Q: The target is a YhcH/YjgK/YiaL family protein: MIYTNYQQMERYLGVSDALDTAIHYLKTADLSQLQFGRNDVDGDNVYINRFDYDTLPLDKAAWEGHAQYADIHVLLSGEEKIGVTDVSRLTATTRDEATDFIGYEGPVETWFTMHPGDVLVVFPEDVHMVKVQLNGEAHVQKAVFKVRA

The starting minibinder is: GLSPAERRAEMERQIAAIDAALRRQGANADELLEESLDVARKQMARFGLKSFEEAYDKASDSEYNLIMNALYDIKYQLETRGTVDFKNILSQ

Backbone model:
């Protein structure tokens, strides 16, 4: 897991070719030009989903896990918090290989505050809970990079 | 978490709210409502749930919440854009 910002992302070059591609894209791109839905950067190795939502109370939040992809979470606008717990401390429930989704149950160990300019990278071991209200309900414009793990 | 009866009531309220929003915003409300229900069914299928009744009775709280979150996102898009991008919701 990497919690950083746009200015410091280059410190993490050299972890993988796919992550380097995503870091270089994030440095140079105007994310406001992304279409809603999928945007290809390097085919299935690196692509970006753009979407928006209202944040939810904690009791309506859900765990997400991925085996084939790391996520890079960035906000274009709004605020949220993202919970992260290492996979070794959670109980897996359902797996859907077709969508690279694994469900989990267990407690949130760490919360990360997310505003525009913040960057959170979650690898397959970093199970995450997203869309959670930070200071009440907020409208969030989100981009999630899918980076082949 | 919610009981099965409370889950059913919550989901039915949300579906009714989507239906009402669709009827206020234009033609094809019946088709768009069916597509909204298909989004919920696709989320259920991710968890091995074969029906709305199984989602009420058998889903974990996290699984039920993921199904409901798709419906909340549909309503959000209707209210803010006047349209729904169902593929975008499923890609989250």
């Amino acid at each position: 897991m990497i919690y950083t910002n746009y200015q410091q992302m280059e410190r993490y070059l050299g972890v993988s070719d796919a992550l380097d591609t995503a870091i270089h894209y994030l440095k140079t791109a105007d994310l406001s030009q992304l279409q809603f839905g999928r945007n290809d950067v390097d085919g299935d190795n690196v692509y970006i989903n753009r979407f928006d939502y209202d944040t939810l109370p904690l009791d309506k939040a859900a765990w997400e896990g991925h085996a084939q992809y790391a996520d890079i979470h960035v906000l274009l606008s709004g605020e949220e918090k993202i919970g992260v717990t290492d996979v070794s401390r959670l109980t897996a429930t359902t797996r859907d290989e077709a969508t690279d989704f694994i469900g989990y149950e267990g407690p949130v160990e760490t919360w990360f505050t997310m505003h525009p300019g913040d960057v959170l990278v979650v690898f397959p071991e970093d199970v995450h809970m997203v869309k959670v209200q930070l200071n009440g309900e907020a409208h969030v414009q989100k981009a999630v990079f899918k980076v082949r793990a | 978490g919610l009981s099965p009866a409370e889950r059913r009531a919550e989901m039915e309220r949300q579906i009714a709210a989507i239906d009402a929003a669709l009827r206020r915003q234009g033609a094809n409300a019946d088709e768009l409502l069916e597509e909204s229900l298909d989004v919920a069914r696709k989320q259920m299928a991710r968890f091995g749930l074969k029906s709305f009744e199984e989602a009420y009775d058998k889903a974990s709280d996290s699984e039920y919440n993921l199904i409901m979150n798709a419906l909340y996102d549909i309503k959000y898009q209707l209210e803010t854009r006047g349209t729904v991008d169902f593929k975008n919701i499923l890609s989250q």

A: Every structure and outcome here reflects a computed view of the interface, not a lab measurement.

Q: Binder N69, on helix 4, rests against target L56 and hydrogen-bonds to the backbone of target K60. What's N69Q likely to do to binding?

A: Likely enhance it, so this mutant replaces the starting design as the baseline. Glutamine makes the same contacts, so they don't explain the gain, though its extra methylene may let the amide reach the backbone more comfortably.

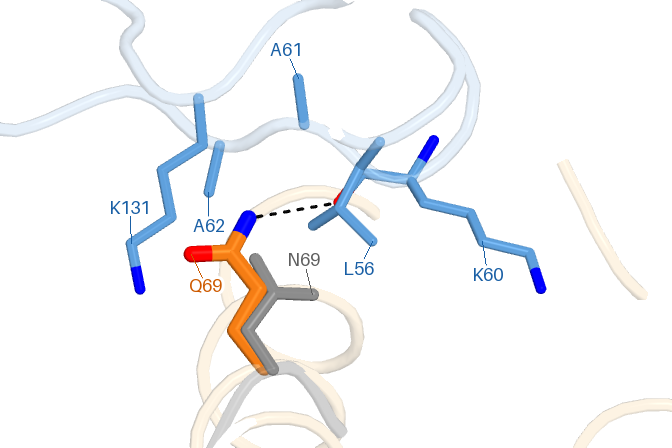
N69Q, with the old side chain gray, the new one orange and target residues, including L56 and K60, blue. Only one of the repeated predictions is pictured each time, with dashes for its possible hydrogen bonds; the description keeps to bonds found in a majority of the models.

Q: Binder F47, on helix 2, lies against target T94 and F101. Would F47Y bind better or worse than the baseline?

A: Neither; the prediction is about the same, and the baseline stands. Tyrosine touches both residues too, and its hydroxyl finds no evident partner.

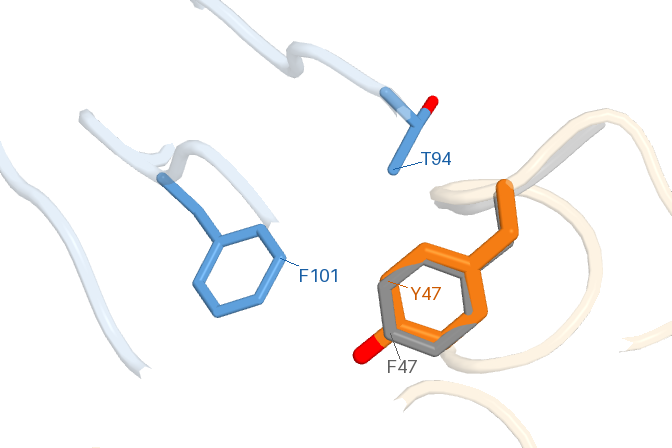
F47Y beside target T94 and F101.

Q: Binder N65, on helix 4, hydrogen-bonds to the target backbone at D59 and A61 and touches K60 and A61. Does binding get worse or better with N65D?

A: Far worse, most likely, so N65 stays. The binder is no longer placed with any confidence. Aspartate has asparagine's shape but cannot donate hydrogen bonds to backbone carbonyls, and its charge may repel target D59.

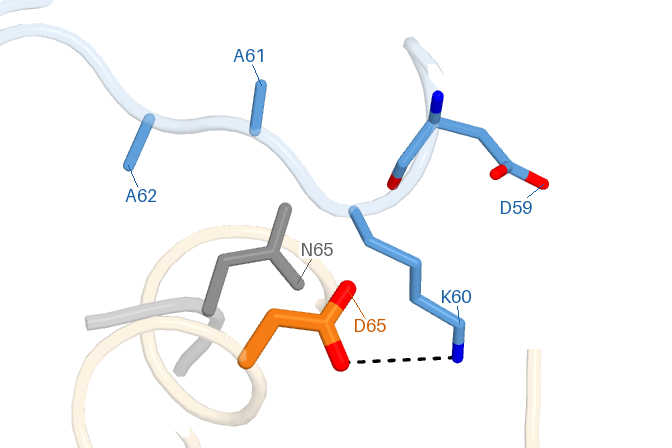
N65D beside target D59, K60, A61 and A62.

Q: What's N65Y, replacing that same backbone-binding amide, likely to do?

A: Likely diminish binding sharply, and the edit is dropped. No reliable binding arrangement emerges, perhaps because the ring is too large to sit so close to the target loop.

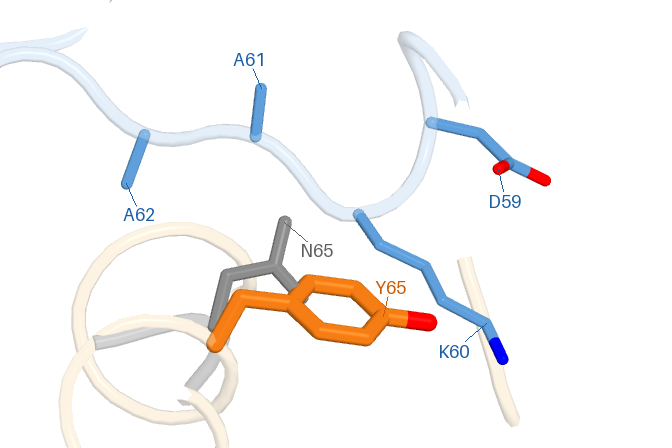
N65Y with the target loop from D59 to A62.

Q: Binder Y76, on helix 4, covers target D52, Y53, D54 and H139, hydrogen-bonding to D52 and H139. Would Y76H bind better or worse?

A: About the same, by prediction, so the baseline holds. Histidine covers the same residues and hydrogen-bonds to target D54 and H139. One polar ring seems to substitute for another.

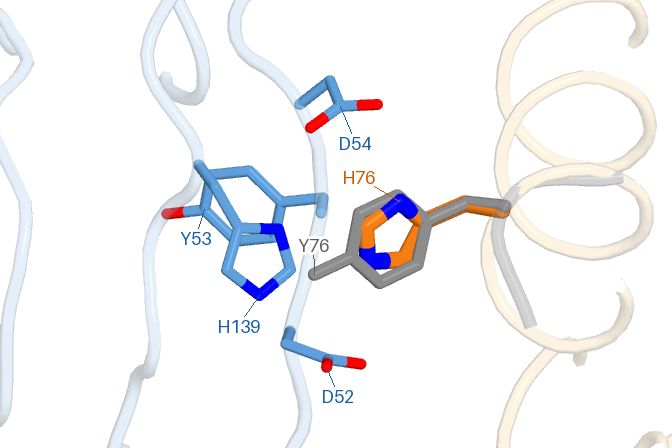
Y76H beside target D52, Y53, D54 and H139.

Q: Does binding get worse or better with F47L, which removes the binder ring touching target T94 and F101?

A: Better, most likely, and L47 joins the baseline. Leucine keeps only the F101 contact, while binder E10 and Y72 lose their salt bridge and hydrogen bond to target K60. Those losses don't explain a gain; a smaller aliphatic group may simply fit better.

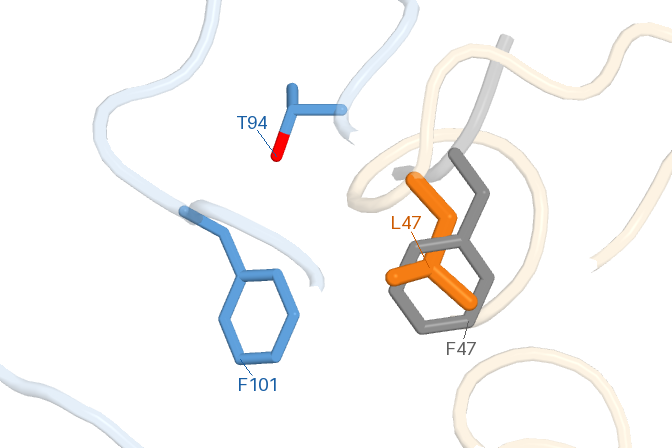
F47L next to target T94 and F101.

Q: Binder Y76 now lies across target D52, Y53 and D54. What's Y76N likely to do to binding?

A: Likely nothing, so it isn't kept. Asparagine only grazes those residues and target H139, while binder E10 regains its salt bridge to target K60. The ring's contacts appear dispensable.

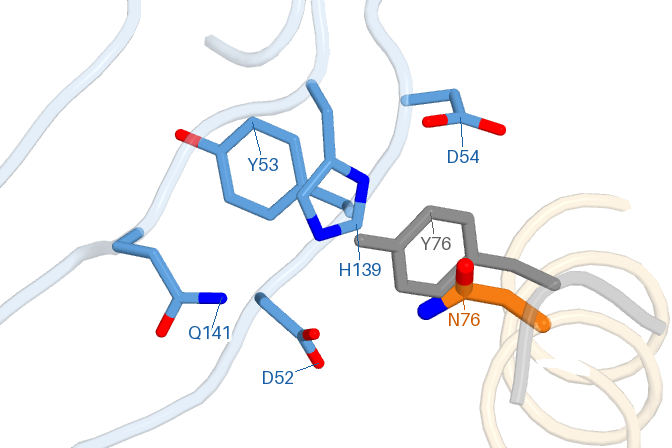
Y76N near target D52, Y53, D54 and H139.

Q: Binder N65 still holds the backbone of target D59 and A61. Would N65E bind better or worse than the baseline?

A: Far worse, as modelled, and it is discarded. The binder's placement again becomes uncertain. Glutamate is longer, charged and no hydrogen-bond donor. Together with aspartate and tyrosine, it suggests that this site needs a compact, neutral donor.

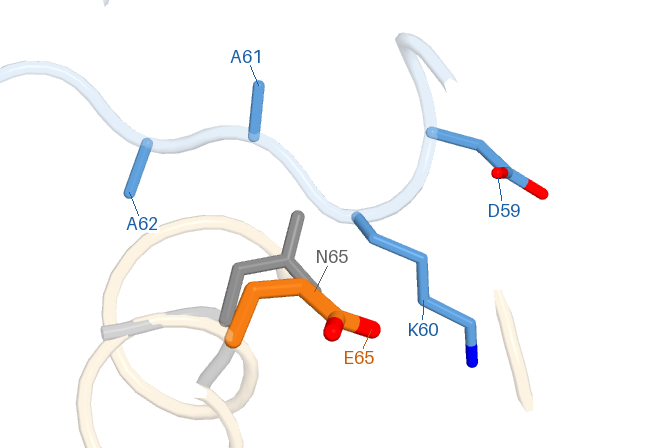
N65E alongside target D59, K60, A61 and A62.

Q: Binder E63, on helix 4, hydrogen-bonds to target T93. Does binding get worse or better with E63Y?

A: Much worse, most likely, so E63 remains. Tyrosine touches target T93 and hydrogen-bonds to it and T94. Binder R46 gains a salt bridge to target D96 and contact with T99, while binder S62 loses its backbone hydrogen bond to target E105. The contacts don't account for so large a drop, though the ring might shift how the binder sits.

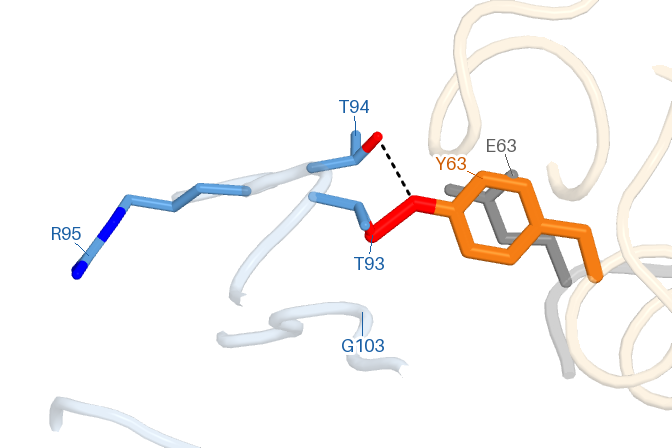
E63Y beside target T93, T94, R95 and G103.

Q: Binder K58, on helix 3, has no consistent contact with the target. What's K58F likely to do to binding?

A: Likely nothing, and the baseline is unchanged. Phenylalanine finds no lasting partner either, presumably because the position lies outside the interface.

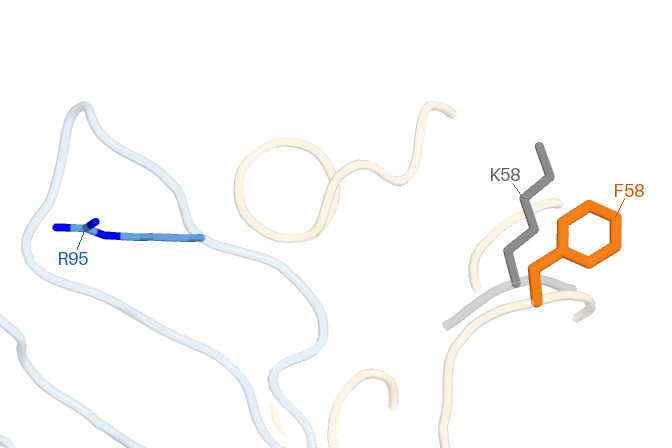
K58F with target R95.

Q: Binder L47 leans on target F101. Would L47V bind better or worse?

A: Better, the prediction says, so V47 is carried forward. Valine still meets F101, although binder S62 loses its backbone hydrogen bond to target E105. No new contact explains the gain, but the trend from rings to leucine to valine suggests a preference for compact hydrophobic groups.

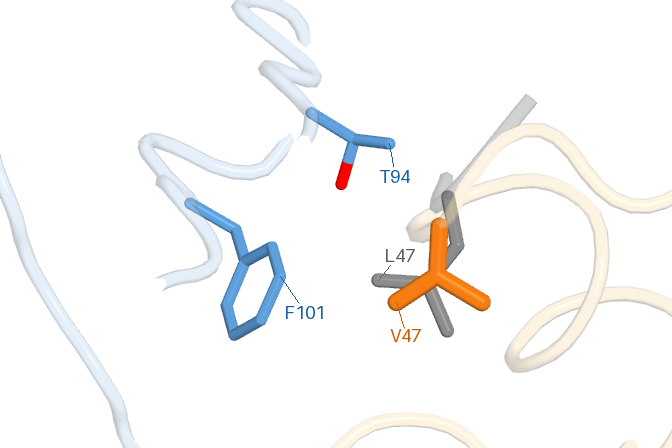
L47V beside target T94 and F101.

Q: Binder Y76 still spans target D52, Y53 and D54. Does binding get worse or better with Y76A?

A: Better, most likely, and A76 enters the baseline. Alanine touches only D54, but links return elsewhere: binder E10 and Y72 to target K60, and binder S62 to target E105. Since histidine and asparagine bring no gain, it may take a very small side chain to let the helix settle.

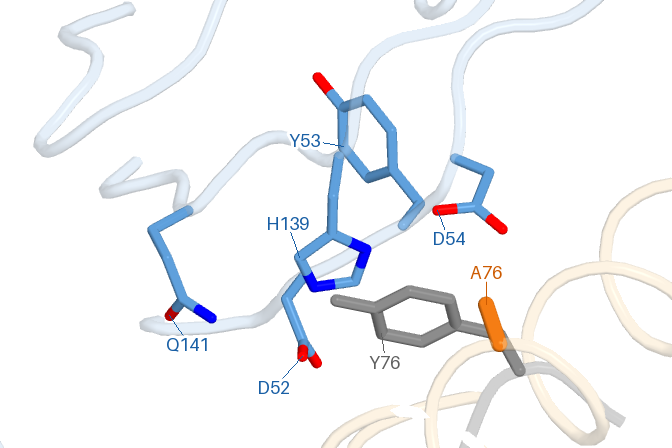
Y76A with target D52, Y53, D54 and H139.

Q: Binder E10, on helix 1, forms that salt bridge with target K60. What's E10L likely to do to binding?

A: Likely nothing, so E10 stays. Leucine only brushes K60. The bridge appears to add little, as is common for charge pairs exposed to water.

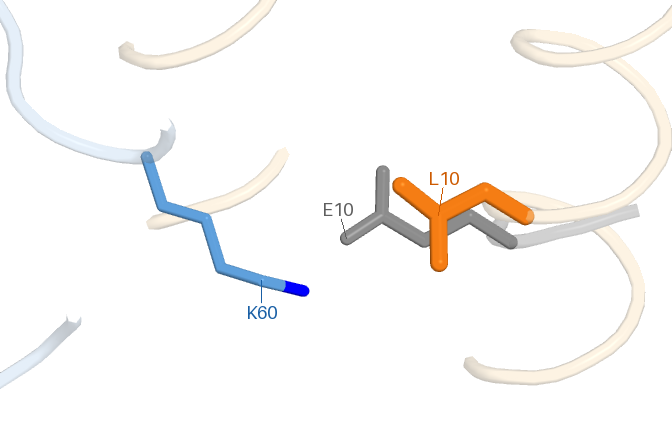
E10L near target K60.

Q: Binder E63 now makes only glancing contact with target T93, T94 and E105. Would E63L bind better or worse?

A: Neither; predicted binding is similar, and the edit isn't adopted. Leucine nestles against target T94 and F101 to no clear benefit. Glutamate's charge therefore seems unnecessary, which points to bulk or shape as tyrosine's problem.

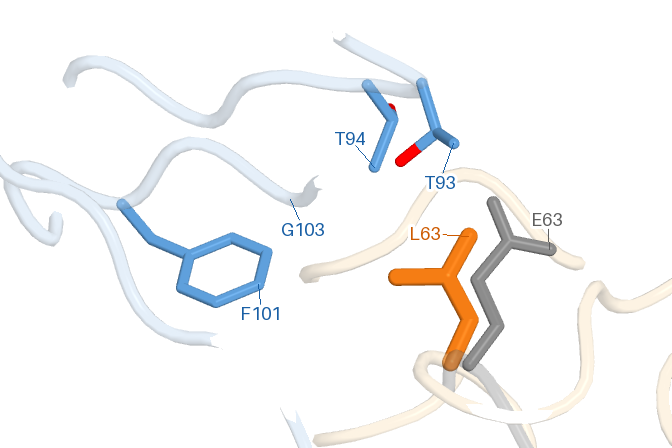
E63L beside target T93, T94, F101 and G103.

Q: Binder Q69 touches target L56 and hydrogen-bonds to the backbone of target K60. Does binding get worse or better with Q69D?

A: Worse, most likely, so Q69 is retained. Aspartate gives up both contacts for a salt bridge with target K131, and binder N65 picks up contact with target A62. The bridge is probably poor compensation, especially as binder D73 already pairs with that lysine.

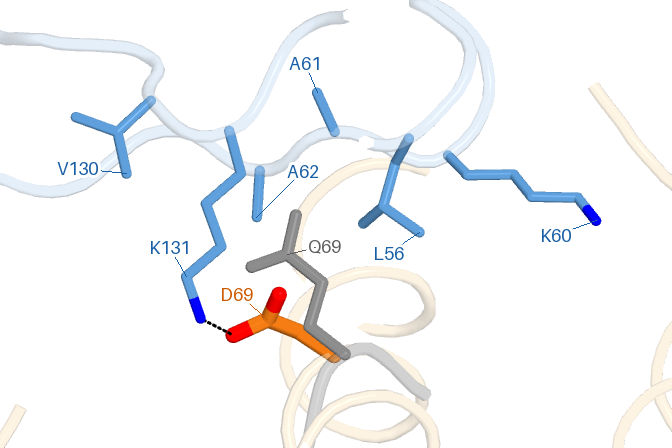
Q69D among target residues including L56, K60 and K131.

Q: What's D73E likely to do, given that salt bridge from binder helix 4 to target K131?

A: Likely diminish binding, so it is set aside. Glutamate keeps the bridge and reaches target Y53, and binder T80 gains a hydrogen bond to target D52. However, binder S62 loses its backbone bond to target E105, and binder A76 leaves target D54. The extra length may nudge the helix out of position.

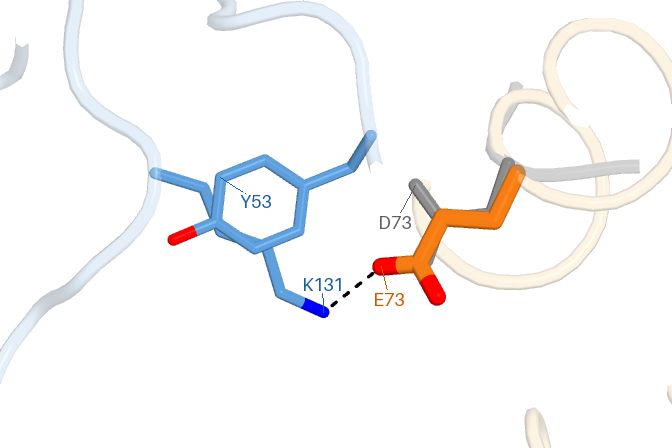
D73E with target Y53 and K131.

Q: Would D73M, replacing the same partner of target K131, bind better or worse than the baseline?

A: Worse is the expectation, and D73 stays. Methionine loses the bridge and merely skims target F51, D52, Y53 and K131. The two mutants imply that both charge and short reach matter here.

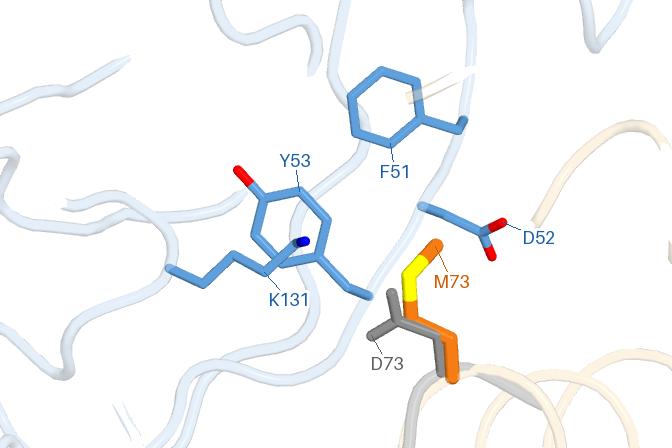
D73M near target F51, D52, Y53 and K131.

Q: Which design is best overall?

A: N69Q+F47V+Y76A, which has a confidently modelled interface and is predicted to bind far better than the start: GLSPAERRAEMERQIAAIDAALRRQGANADELLEESLDVARKQMARVGLKSFEEAYDKASDSEYNLIMQALYDIKAQLETRGTVDFKNILSQ

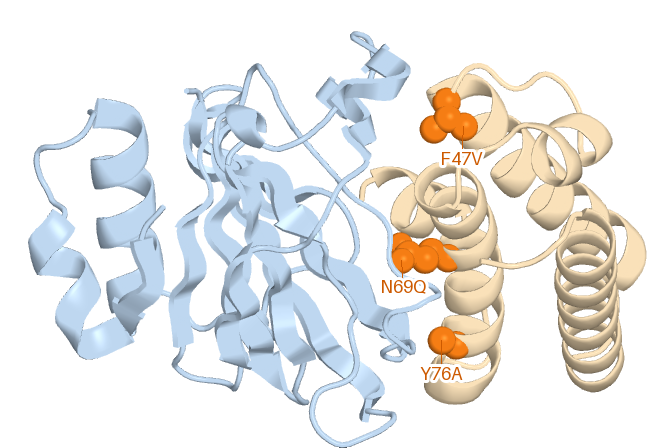
The final complex, with the target pale blue, the binder pale orange and the side chains of N69Q+F47V+Y76A as orange spheres.

Q: What does this target want from a binder?

A: The predictions favor a binder whose helix 4 grips the target's D59 to A61 backbone with neutral amides: asparagine at 65 above all, and glutamine at 69, which also meets target L56. They favor a short acid, aspartate, at binder 73 for target K131, a compact hydrophobe such as valine at 47 against target F101, and alanine at 76 beside target D54.

Other modelled contacts include binder L66 with target A62 and F101, binder Y72 with target L56 and K60, binder R81 with target F36 and D52, and helix 5 along target N49 to F51. No edit tests what those positions need.

The predictions argue against acids or tyrosine at binder 65, tyrosine at 63, aspartate at 69, and longer side chains at 73. Binder positions 10 and 58 look tolerant, on one edit each. Extra contacts alone are a poor guide: at 47 and 76, the favored side chains are smaller and touch less of the target.